Student: The target is the CRISPR-associated endoribonuclease Cas2 from Verrucomicrobiae.

Target sequence: MLRLIAYDIAAPRRLARFAAVCQDFGVRVQKSLFECWLEQDAFDRLWDRLLAEMDGEEDSLIAYTLDQSAATKRRQAGTKAHLTDPVHLYVV

Starting nanobody, numbered sequentially along the chain: EVQLVESGGGLVQAGGSLRLSCAASGFTISDYVTTWYRQAPGKEREWVAAIGRTDYIRYADSVKGRFTISRDNSKNTVYLQMNSLKPEDTAVYYCNVKSYRYDYIILNYWGQGTQVTVSS

Folding the sequences together gives this model.
Amino acid sequence: MLRLIAYDIAAPRRLARFAAVCQDFGVRVQKSLFECWLEQDAFDRLWDRLLAEMDGEEDSLIAYTLDQSAATKRRQAGTKAHLTDPVHLYVV
Amino acid sequence: EVQLVESGGGLVQAGGSLRLSCAASGFTISDYVTTWYRQAPGKEREWVAAIGRTDYIRYADSVKGRFTISRDNSKNTVYLQMNSLKPEDTAVYYCNVKSYRYDYIILNYWGQGTQVTVSS
């Protein structure tokens, strides 16, 4: 399934850690938004690592799960340097 | 009725060791990501180490190689073994747990803290 990971992290060091953790599991598509194609056990590992890094009082972490049908309905617009990559859909 | 209780703090000479305990009651600690923080007087709270619900463990650079985090599920307790202690490790140590159900963060709990004082 496609996991959309979005975050708002108050401290620069934690923000860098969040990005580093997410890069092991997926691809950055916006400054604080990653697309991660993960089954449930890999998603649970990602989530544990993010919870370990976050400050529960200052930070925000959100995930949305899209099945393949919903994922094929995504849209992108914009010029160069966008991180959205159709290969991250994998099955399209 | 959820409680986290830190213990094992105290006064120790530099180079010494302490083992901190974070005992949970009212919930199963292995269902949570547990993090140790510390706060010295006049300083911001510092992230020290974390243990995930599975096998993930991470340490702050300042304590890596000296501190070891572990969990004993039969005692519902997370430990922080602190070796080669330095005066700069002097702080109140807090444990924190975070968990979520499938779609939500449900809990973000803190213990009351335990004082660690390292004398030179």
């Amino acid at each position: 399934m496609l996991r959309l990971i979005a975050y708002d992290i108050a401290a620069p060091r934690r923000l860098a850690r969040f990005a580093a953790v997410c890069q092991d599991f997926g691809v950055r598509v916006q400054k604080s938004l990653f697309e991660c194609w993960l089954e449930q056990d890999a998603f649970d590992r990602l989530w544990d690592r993010l919870l370990a890094e976050m400050d529960g009082e200052e930070d925000s972490l959100i995930a949305y799960t899209l099945d393949q049908s919903a994922a094929t309905k995504r849209r992108q617009a914009g010029t160069k340097a966008h991180l959205t990559d159709p290969v991250h859909l994998y099955v399209v | 009725e959820v409680q986290l209780v830190e213990s094992g703090g105290g006064l120790v000479q530099a180079g010494g060791s302490l083992r901190l305990s974070c005992a949970a009651s009212g919930f199963t600690i292995s269902d949570y990501v547990t993090t140790w923080y510390r706060q010295a007087p006049g300083k911001e709270r510092e992230w020290v180490a974390a243990i995930g619900r599975t096998d993930y463990i991470r340490y702050a650079d300042s304590v890596k190689g000296r501190f070891t985090i572990s969990r004993d599920n039969s005692k519902n307790t997370v430990y922080l073994q602190m070796n080669s202690l330095k005066p700069e490790d002097t702080a109140v140590y807090y444990c924190n747990v975070k968990s979520y159900r499938y779609d939500y963060i449900i809990l973000n709990y803190w213990g009351q803290g335990t004082q660690v004082t390292v004398s030179s």

Tutor: Every structure and binding outcome here is computed rather than measured.

Student: What does Tyr56Asp + Asn108His do to the nanobody?

Tutor: Computed binding goes down sharply. In the starting design, Tyr56 in CDR2 lies against target Arg49 and Ala52 and hydrogen-bonds to Glu53, while Asn108 in CDR3 touches target Gly56 and hydrogen-bonds to Glu57. The variant has no reliable docked position, so its contacts can't be read, and either change could be responsible.

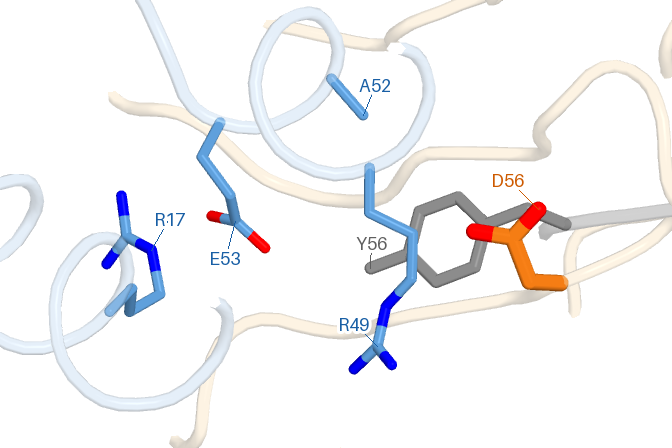
Tyr56Asp near target Arg17, Arg49, Ala52 and Glu53, with the old side chain gray, the new one orange and target residues blue. Throughout, dashed lines are the polar contacts of just the one model drawn; the discussion ignores those that don't recur across predictions.

Student: How about Leu107Ile?

Tutor: Predicted binding is about the same. Neither isomer makes a lasting target contact from this CDR3 position, so the starting design remains the incumbent.

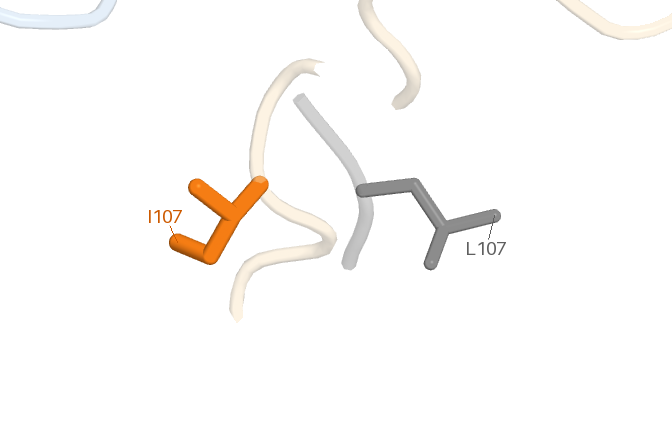
Leu107Ile, with no target residue close enough to draw.

Student: And Tyr100Trp + Ile105Gly, both in CDR3?

Tutor: That is a predicted gain, and the pair becomes the incumbent. Tyr100 rests on target Trp47 and Leu51, whereas Trp100 rests on Trp47 alone. Position 105 has no stable contact before or after, but neighboring Ile106 now reaches target Met54. The larger ring may suit the target's tryptophan, or glycine may let the loop settle differently; the credit can't be divided.

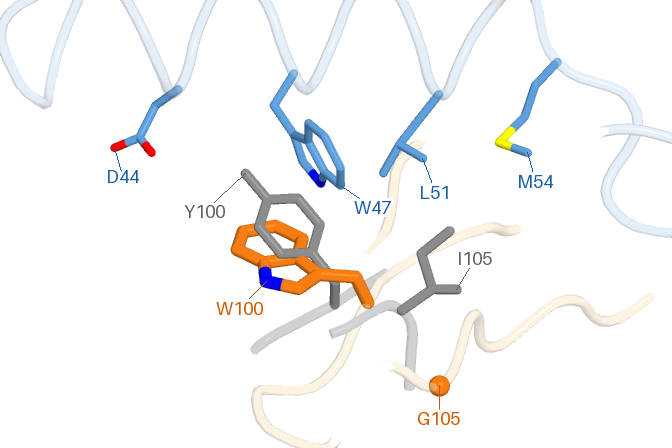
Tyr100Trp + Ile105Gly with target Asp44, Trp47, Leu51 and Met54.

Student: What happens with Ile106Leu?

Tutor: Computed binding goes up, and the change is kept. Isoleucine touches only target Met54, while leucine also reaches Gly56. Binder Lys98 gains contact with target Leu51, although Ala50 eases off target Ala52 and Arg53 loses a backbone hydrogen bond to target Asp48. Leucine branches farther from the backbone, which may fit this nonpolar patch better.

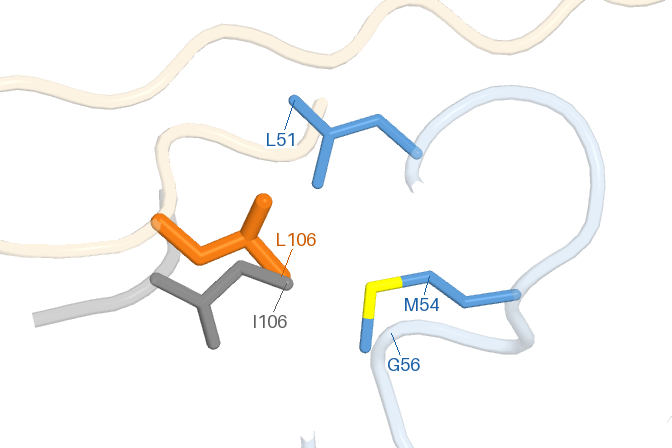
Ile106Leu with target Leu51, Met54 and Gly56.

Student: What about Ala50Gly + Arg53Ser in CDR2?

Tutor: The pair is expected to hurt badly. Ala50 only grazes target Ala52, and glycine loses even that. Arg53 lies against target Asp48 and forms a salt bridge with it. Ser53 and binder Thr54 hydrogen-bond to Asp48 instead, and Thr54 touches target Arg45. Neutral hydrogen bonds may be a poor substitute for the charge pair, though the glycine could also contribute.

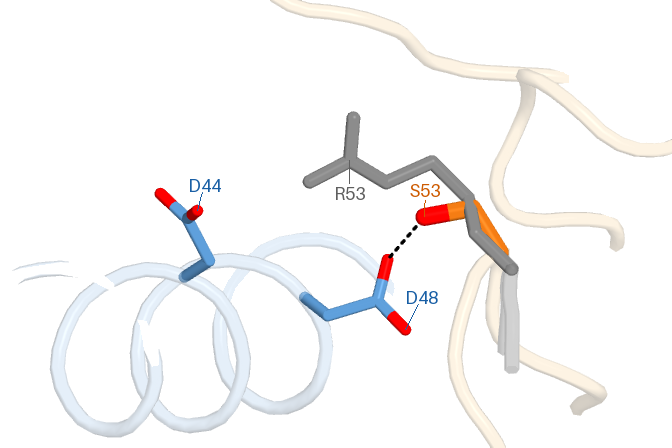
Arg53Ser with target Asp44 and Asp48.

Student: How does Thr35Asn + Tyr56His fare?

Tutor: It gives a large predicted loss. In the incumbent, Thr35 in CDR1 brushes target Ala52 and Tyr56 leans on target Arg49. The variant finds no dependable binding arrangement, so contacts can't tell us which change matters more.

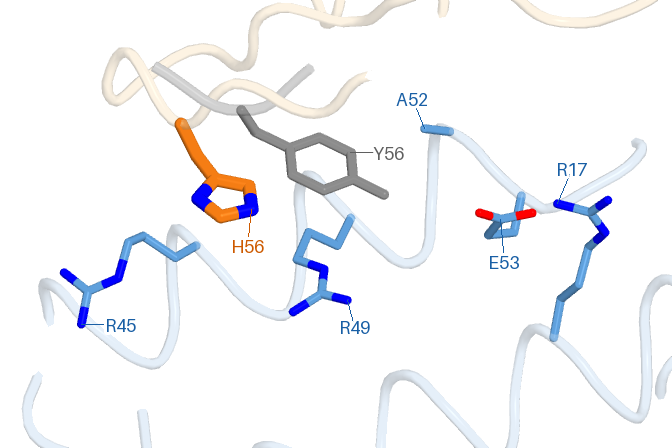
Tyr56His with target Arg17, Arg45, Arg49, Ala52 and Glu53.

Student: What does Arg101Ser do?

Tutor: It is expected to help, and it joins the incumbent. Neither side chain holds a target contact from this CDR3 position, so the contacts don't explain the improvement.

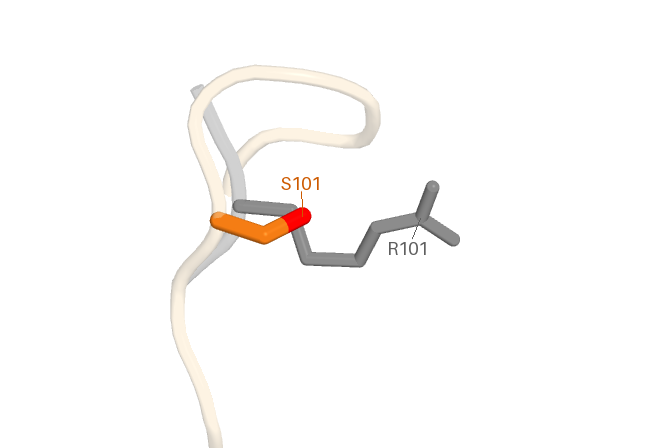
Arg101Ser, with no target residue near enough to show.

Student: And Ala50Asp + Tyr56Phe?

Tutor: Computed binding goes far down, with no trustworthy placement on the target. Aspartate puts a charge where Ala50 skims target Ala52, and phenylalanine removes the hydroxyl from the ring that meets target Arg49. Burying a charge could be costly, but this pair can't show whether phenylalanine alone would be tolerated.

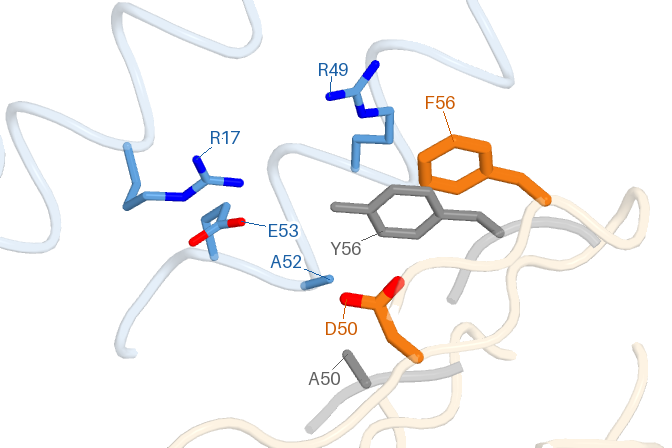
Ala50Asp + Tyr56Phe with target Arg17, Arg49, Ala52 and Glu53.

Student: Binder Arg58 in CDR2 sits near target Arg17. What does Arg58Glu do?

Tutor: It brings a predicted loss. Arg58 touches Arg17 despite their like charges, but it also forms a salt bridge with target Glu53. Glutamate gives up that bridge and hardly reaches Arg17. Binder Tyr37 and Trp110 also lose hydrogen bonds to the target's Met54 backbone and Glu57, despite small additions at Arg53 and Leu106. The bridge seems to be worth more than relief from the repulsion.

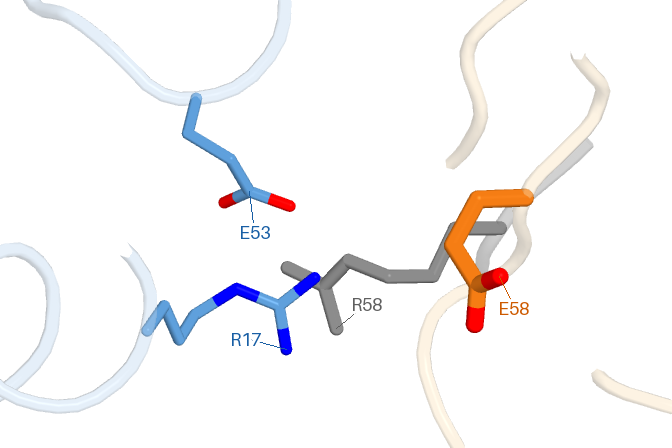
Arg58Glu with target Arg17 and Glu53.

Student: And Arg58Tyr?

Tutor: Computed binding goes down here too. Tyrosine lies against target Arg49 with no bridge to Glu53, and the nanobody shifts. Binder Tyr56 moves from target Arg49 to target Arg45, and Tyr37 gains a hydrogen bond to the target's Ala52 backbone. Binder Arg45 loses its salt bridge to target Asp55, and Asn108 its hydrogen bond to target Glu57. Both replacements suggest that Arg58 helps hold the nanobody in register.

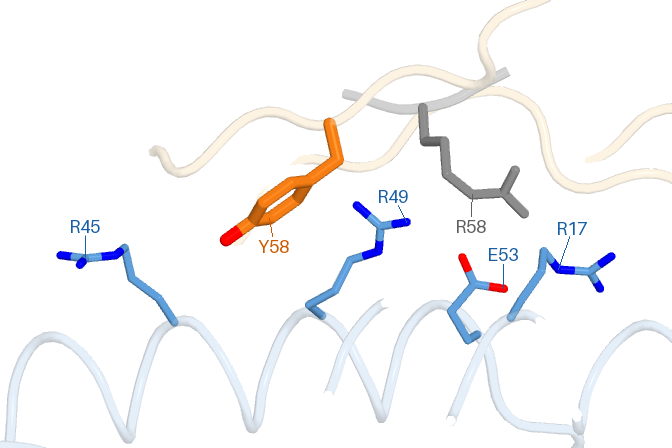
Arg58Tyr with target Arg17, Arg45, Arg49 and Glu53.

Student: What about Arg53Leu?

Tutor: The predicted loss is large. Leucine still touches target Asp48 and makes a backbone hydrogen bond to it, but cannot form the salt bridge. With serine also faring poorly in the earlier pair, the positive charge is probably what counts.

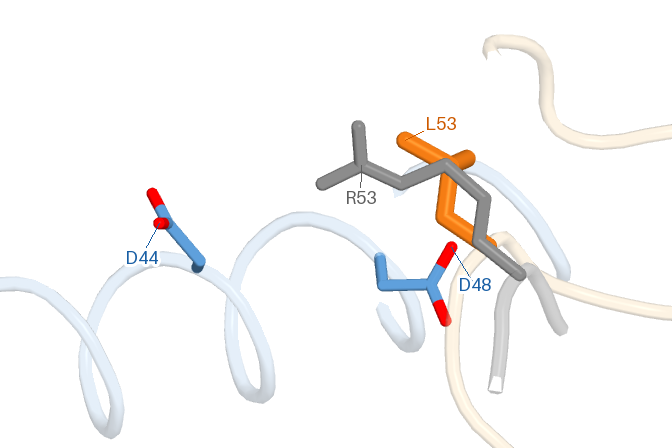
Arg53Leu with target Asp44 and Asp48.

Student: How does Thr35Asp do?

Tutor: It is expected to hurt severely, and no convincing complex emerges. Threonine just reaches target Ala52, close to Leu51. A carboxylate there would probably shed water without finding a positive partner.

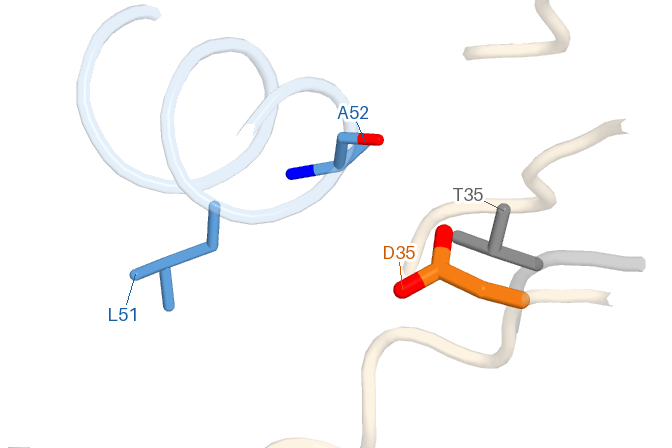
Thr35Asp with target Leu51 and Ala52.

Student: And Tyr104Asp?

Tutor: Computed binding holds roughly level, so the incumbent stays. Neither residue keeps contact with the target at this CDR3 position, which may be why a charge is tolerated.

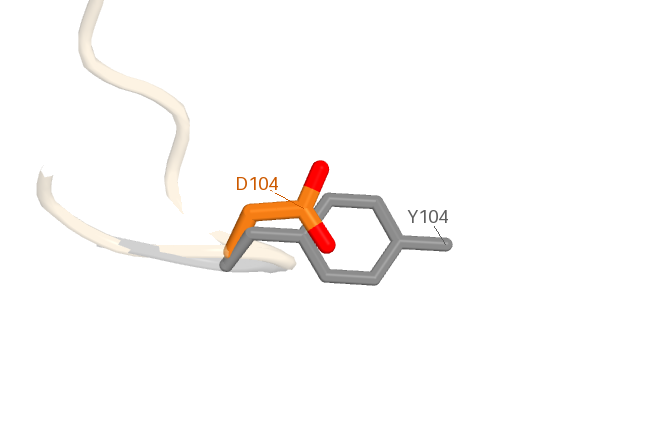
Tyr104Asp, with no target residue within drawing range.

Student: What does Tyr56Gln do on its own?

Tutor: Computed binding goes down steeply. Glutamine keeps tyrosine's contact with target Arg49, and adds contact with target Arg45 and a hydrogen bond to its backbone. Meanwhile, binder Arg58 leaves target Arg17 and comes close to the equally positive Arg49. The extra contacts apparently can't replace a broad ring lying against arginine.

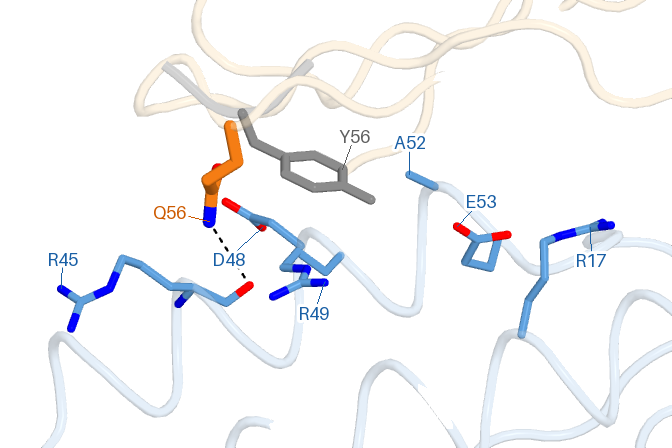
Tyr56Gln with target Arg17, Arg45, Asp48, Arg49, Ala52 and Glu53.

Student: What about Val33Ala in CDR1?

Tutor: That is a heavy predicted loss. Valine covers target Asp48 and Ala52, while alanine reaches only Ala52. New contacts appear, from binder Thr35 to the target's Ala52 backbone, Tyr37 to target Asp55 and binder Trp47 to target Arg14, without making up the difference. Valine's two methyl groups probably fill space against the helix.

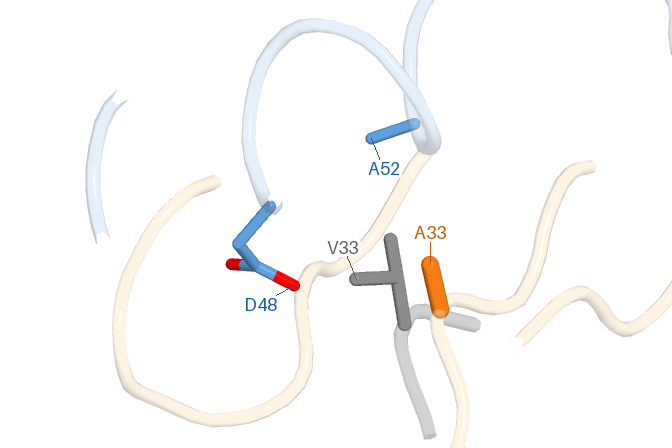
Val33Ala with target Asp48 and Ala52.

Student: And Tyr56Glu?

Tutor: It is expected to hurt a great deal. Glutamate keeps the contact with target Arg49 and adds a salt bridge, and binder Trp47 now touches target Glu53. However, binder Arg58 trades target Arg17 for Arg49 and loses its bridge to Glu53, while Asn108 loses its hydrogen bond to target Glu57. As with glutamine, replacing tyrosine seems to unsettle its neighbor.

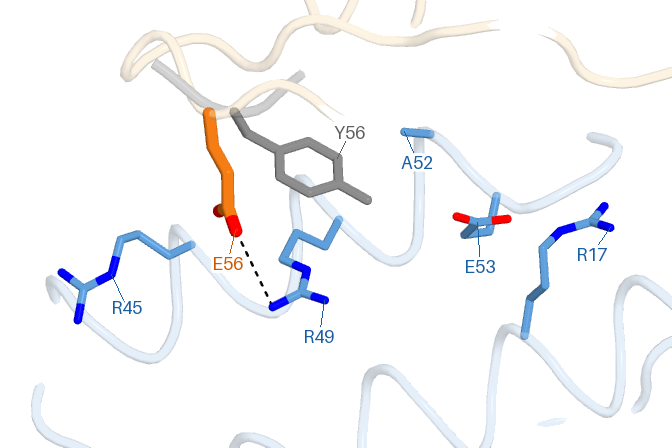
Tyr56Glu with target Arg17, Arg45, Arg49, Ala52 and Glu53.

Student: What happens with Leu106Asn?

Tutor: Computed binding goes down by a wide margin. In the incumbent, leucine lightly touches target Leu51, Met54 and Gly56, while asparagine keeps none of these contacts. A polar amide probably suits this greasy patch poorly, and even light coverage appears to matter.

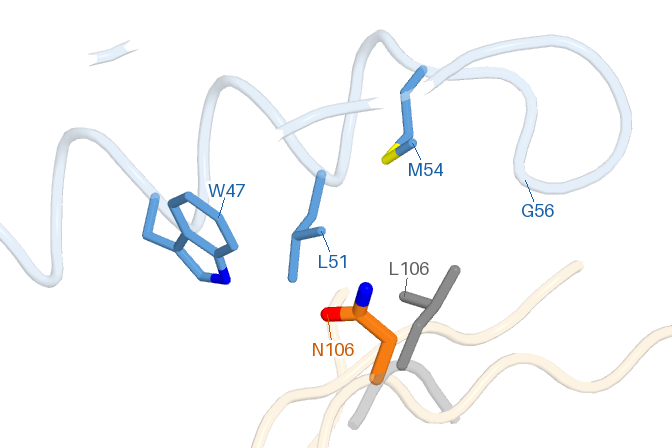
Leu106Asn with target Trp47, Leu51, Met54 and Gly56.

Student: And Leu106Trp?

Tutor: Predicted binding is essentially unchanged, so leucine stays. Tryptophan presses more fully on target Leu51, Met54 and Gly56, and binder Ala50, Arg53 and Trp110 add contacts with target Ala52, Asp48 and Glu57, respectively. The patch seems to accept a larger hydrophobic group without rewarding the bulk.

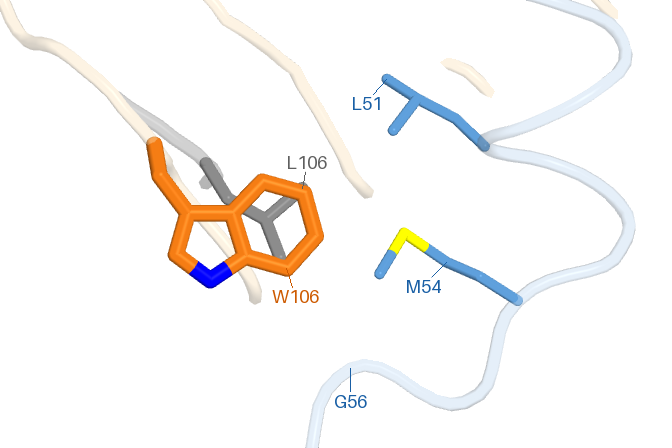
Leu106Trp with target Leu51, Met54 and Gly56.

Student: How about Tyr102Gly?

Tutor: It comes out as a predicted loss. Neither residue has a lasting target contact, and binder Ala50, Arg53 and Leu106 actually gain contacts, so the interface doesn't explain it. Glycine might leave CDR3 too flexible here, but that is a guess.

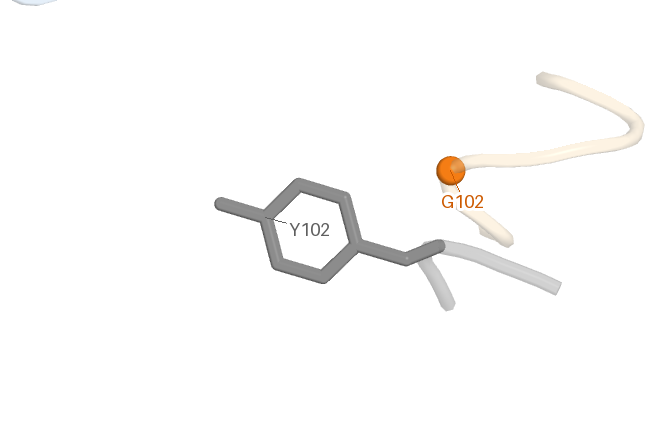
Tyr102Gly, with no target residue close enough to appear.

Student: Which design is best overall?

Tutor: The incumbent carrying Tyr100Trp + Arg101Ser + Ile105Gly + Ile106Leu, all in CDR3. Its computed binding is far above the start's, though the modelled interface is only moderately certain.

Final sequence: EVQLVESGGGLVQAGGSLRLSCAASGFTISDYVTTWYRQAPGKEREWVAAIGRTDYIRYADSVKGRFTISRDNSKNTVYLQMNSLKPEDTAVYYCNVKSWSYDYGLLNYWGQGTQVTVSS

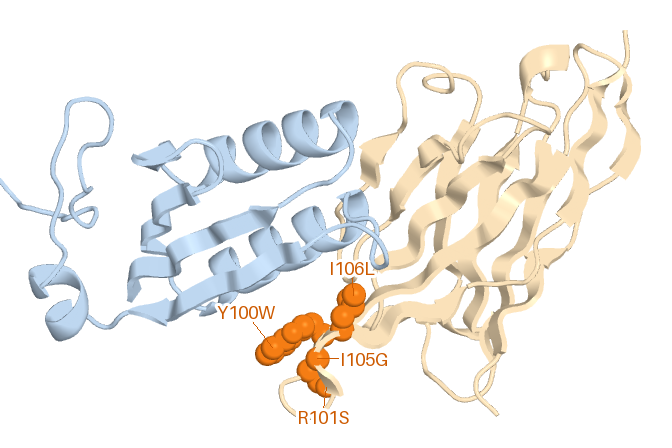
The whole final complex, with the target pale blue, the binder pale orange and side chains that differ from the start as orange spheres.

Student: So what does this target want from a binder?

Tutor: The predictions favor positive charges facing the acids of its helix, with binder Arg53 on target Asp48 and Arg58 on target Glu53. They also favor Val33 against target Asp48 and Ala52, and Tyr56 against target Arg49. In CDR3, they favor leucine or tryptophan at 106 over target Leu51, Met54 and Gly56. Binder Trp100 rests on target Trp47, although its benefit is never separated from that of Gly105.

Other modelled contacts complete the site but are not tested singly. Binder Tyr37, Trp47 and Lys98 hydrogen-bond to the target backbone at Leu51, Ala52 and Met54, binder Arg45 pairs with target Asp55, and Asn108 and Trp110 hydrogen-bond to target Glu57.

The predictions argue against removing either CDR2 salt bridge, shrinking Val33, or putting aspartate at 35, glutamine or glutamate at 56, or asparagine at 106. Away from the target, positions 104 and 107 tolerate the changes tried, while serine is favored over arginine at 101 and tyrosine over glycine at 102.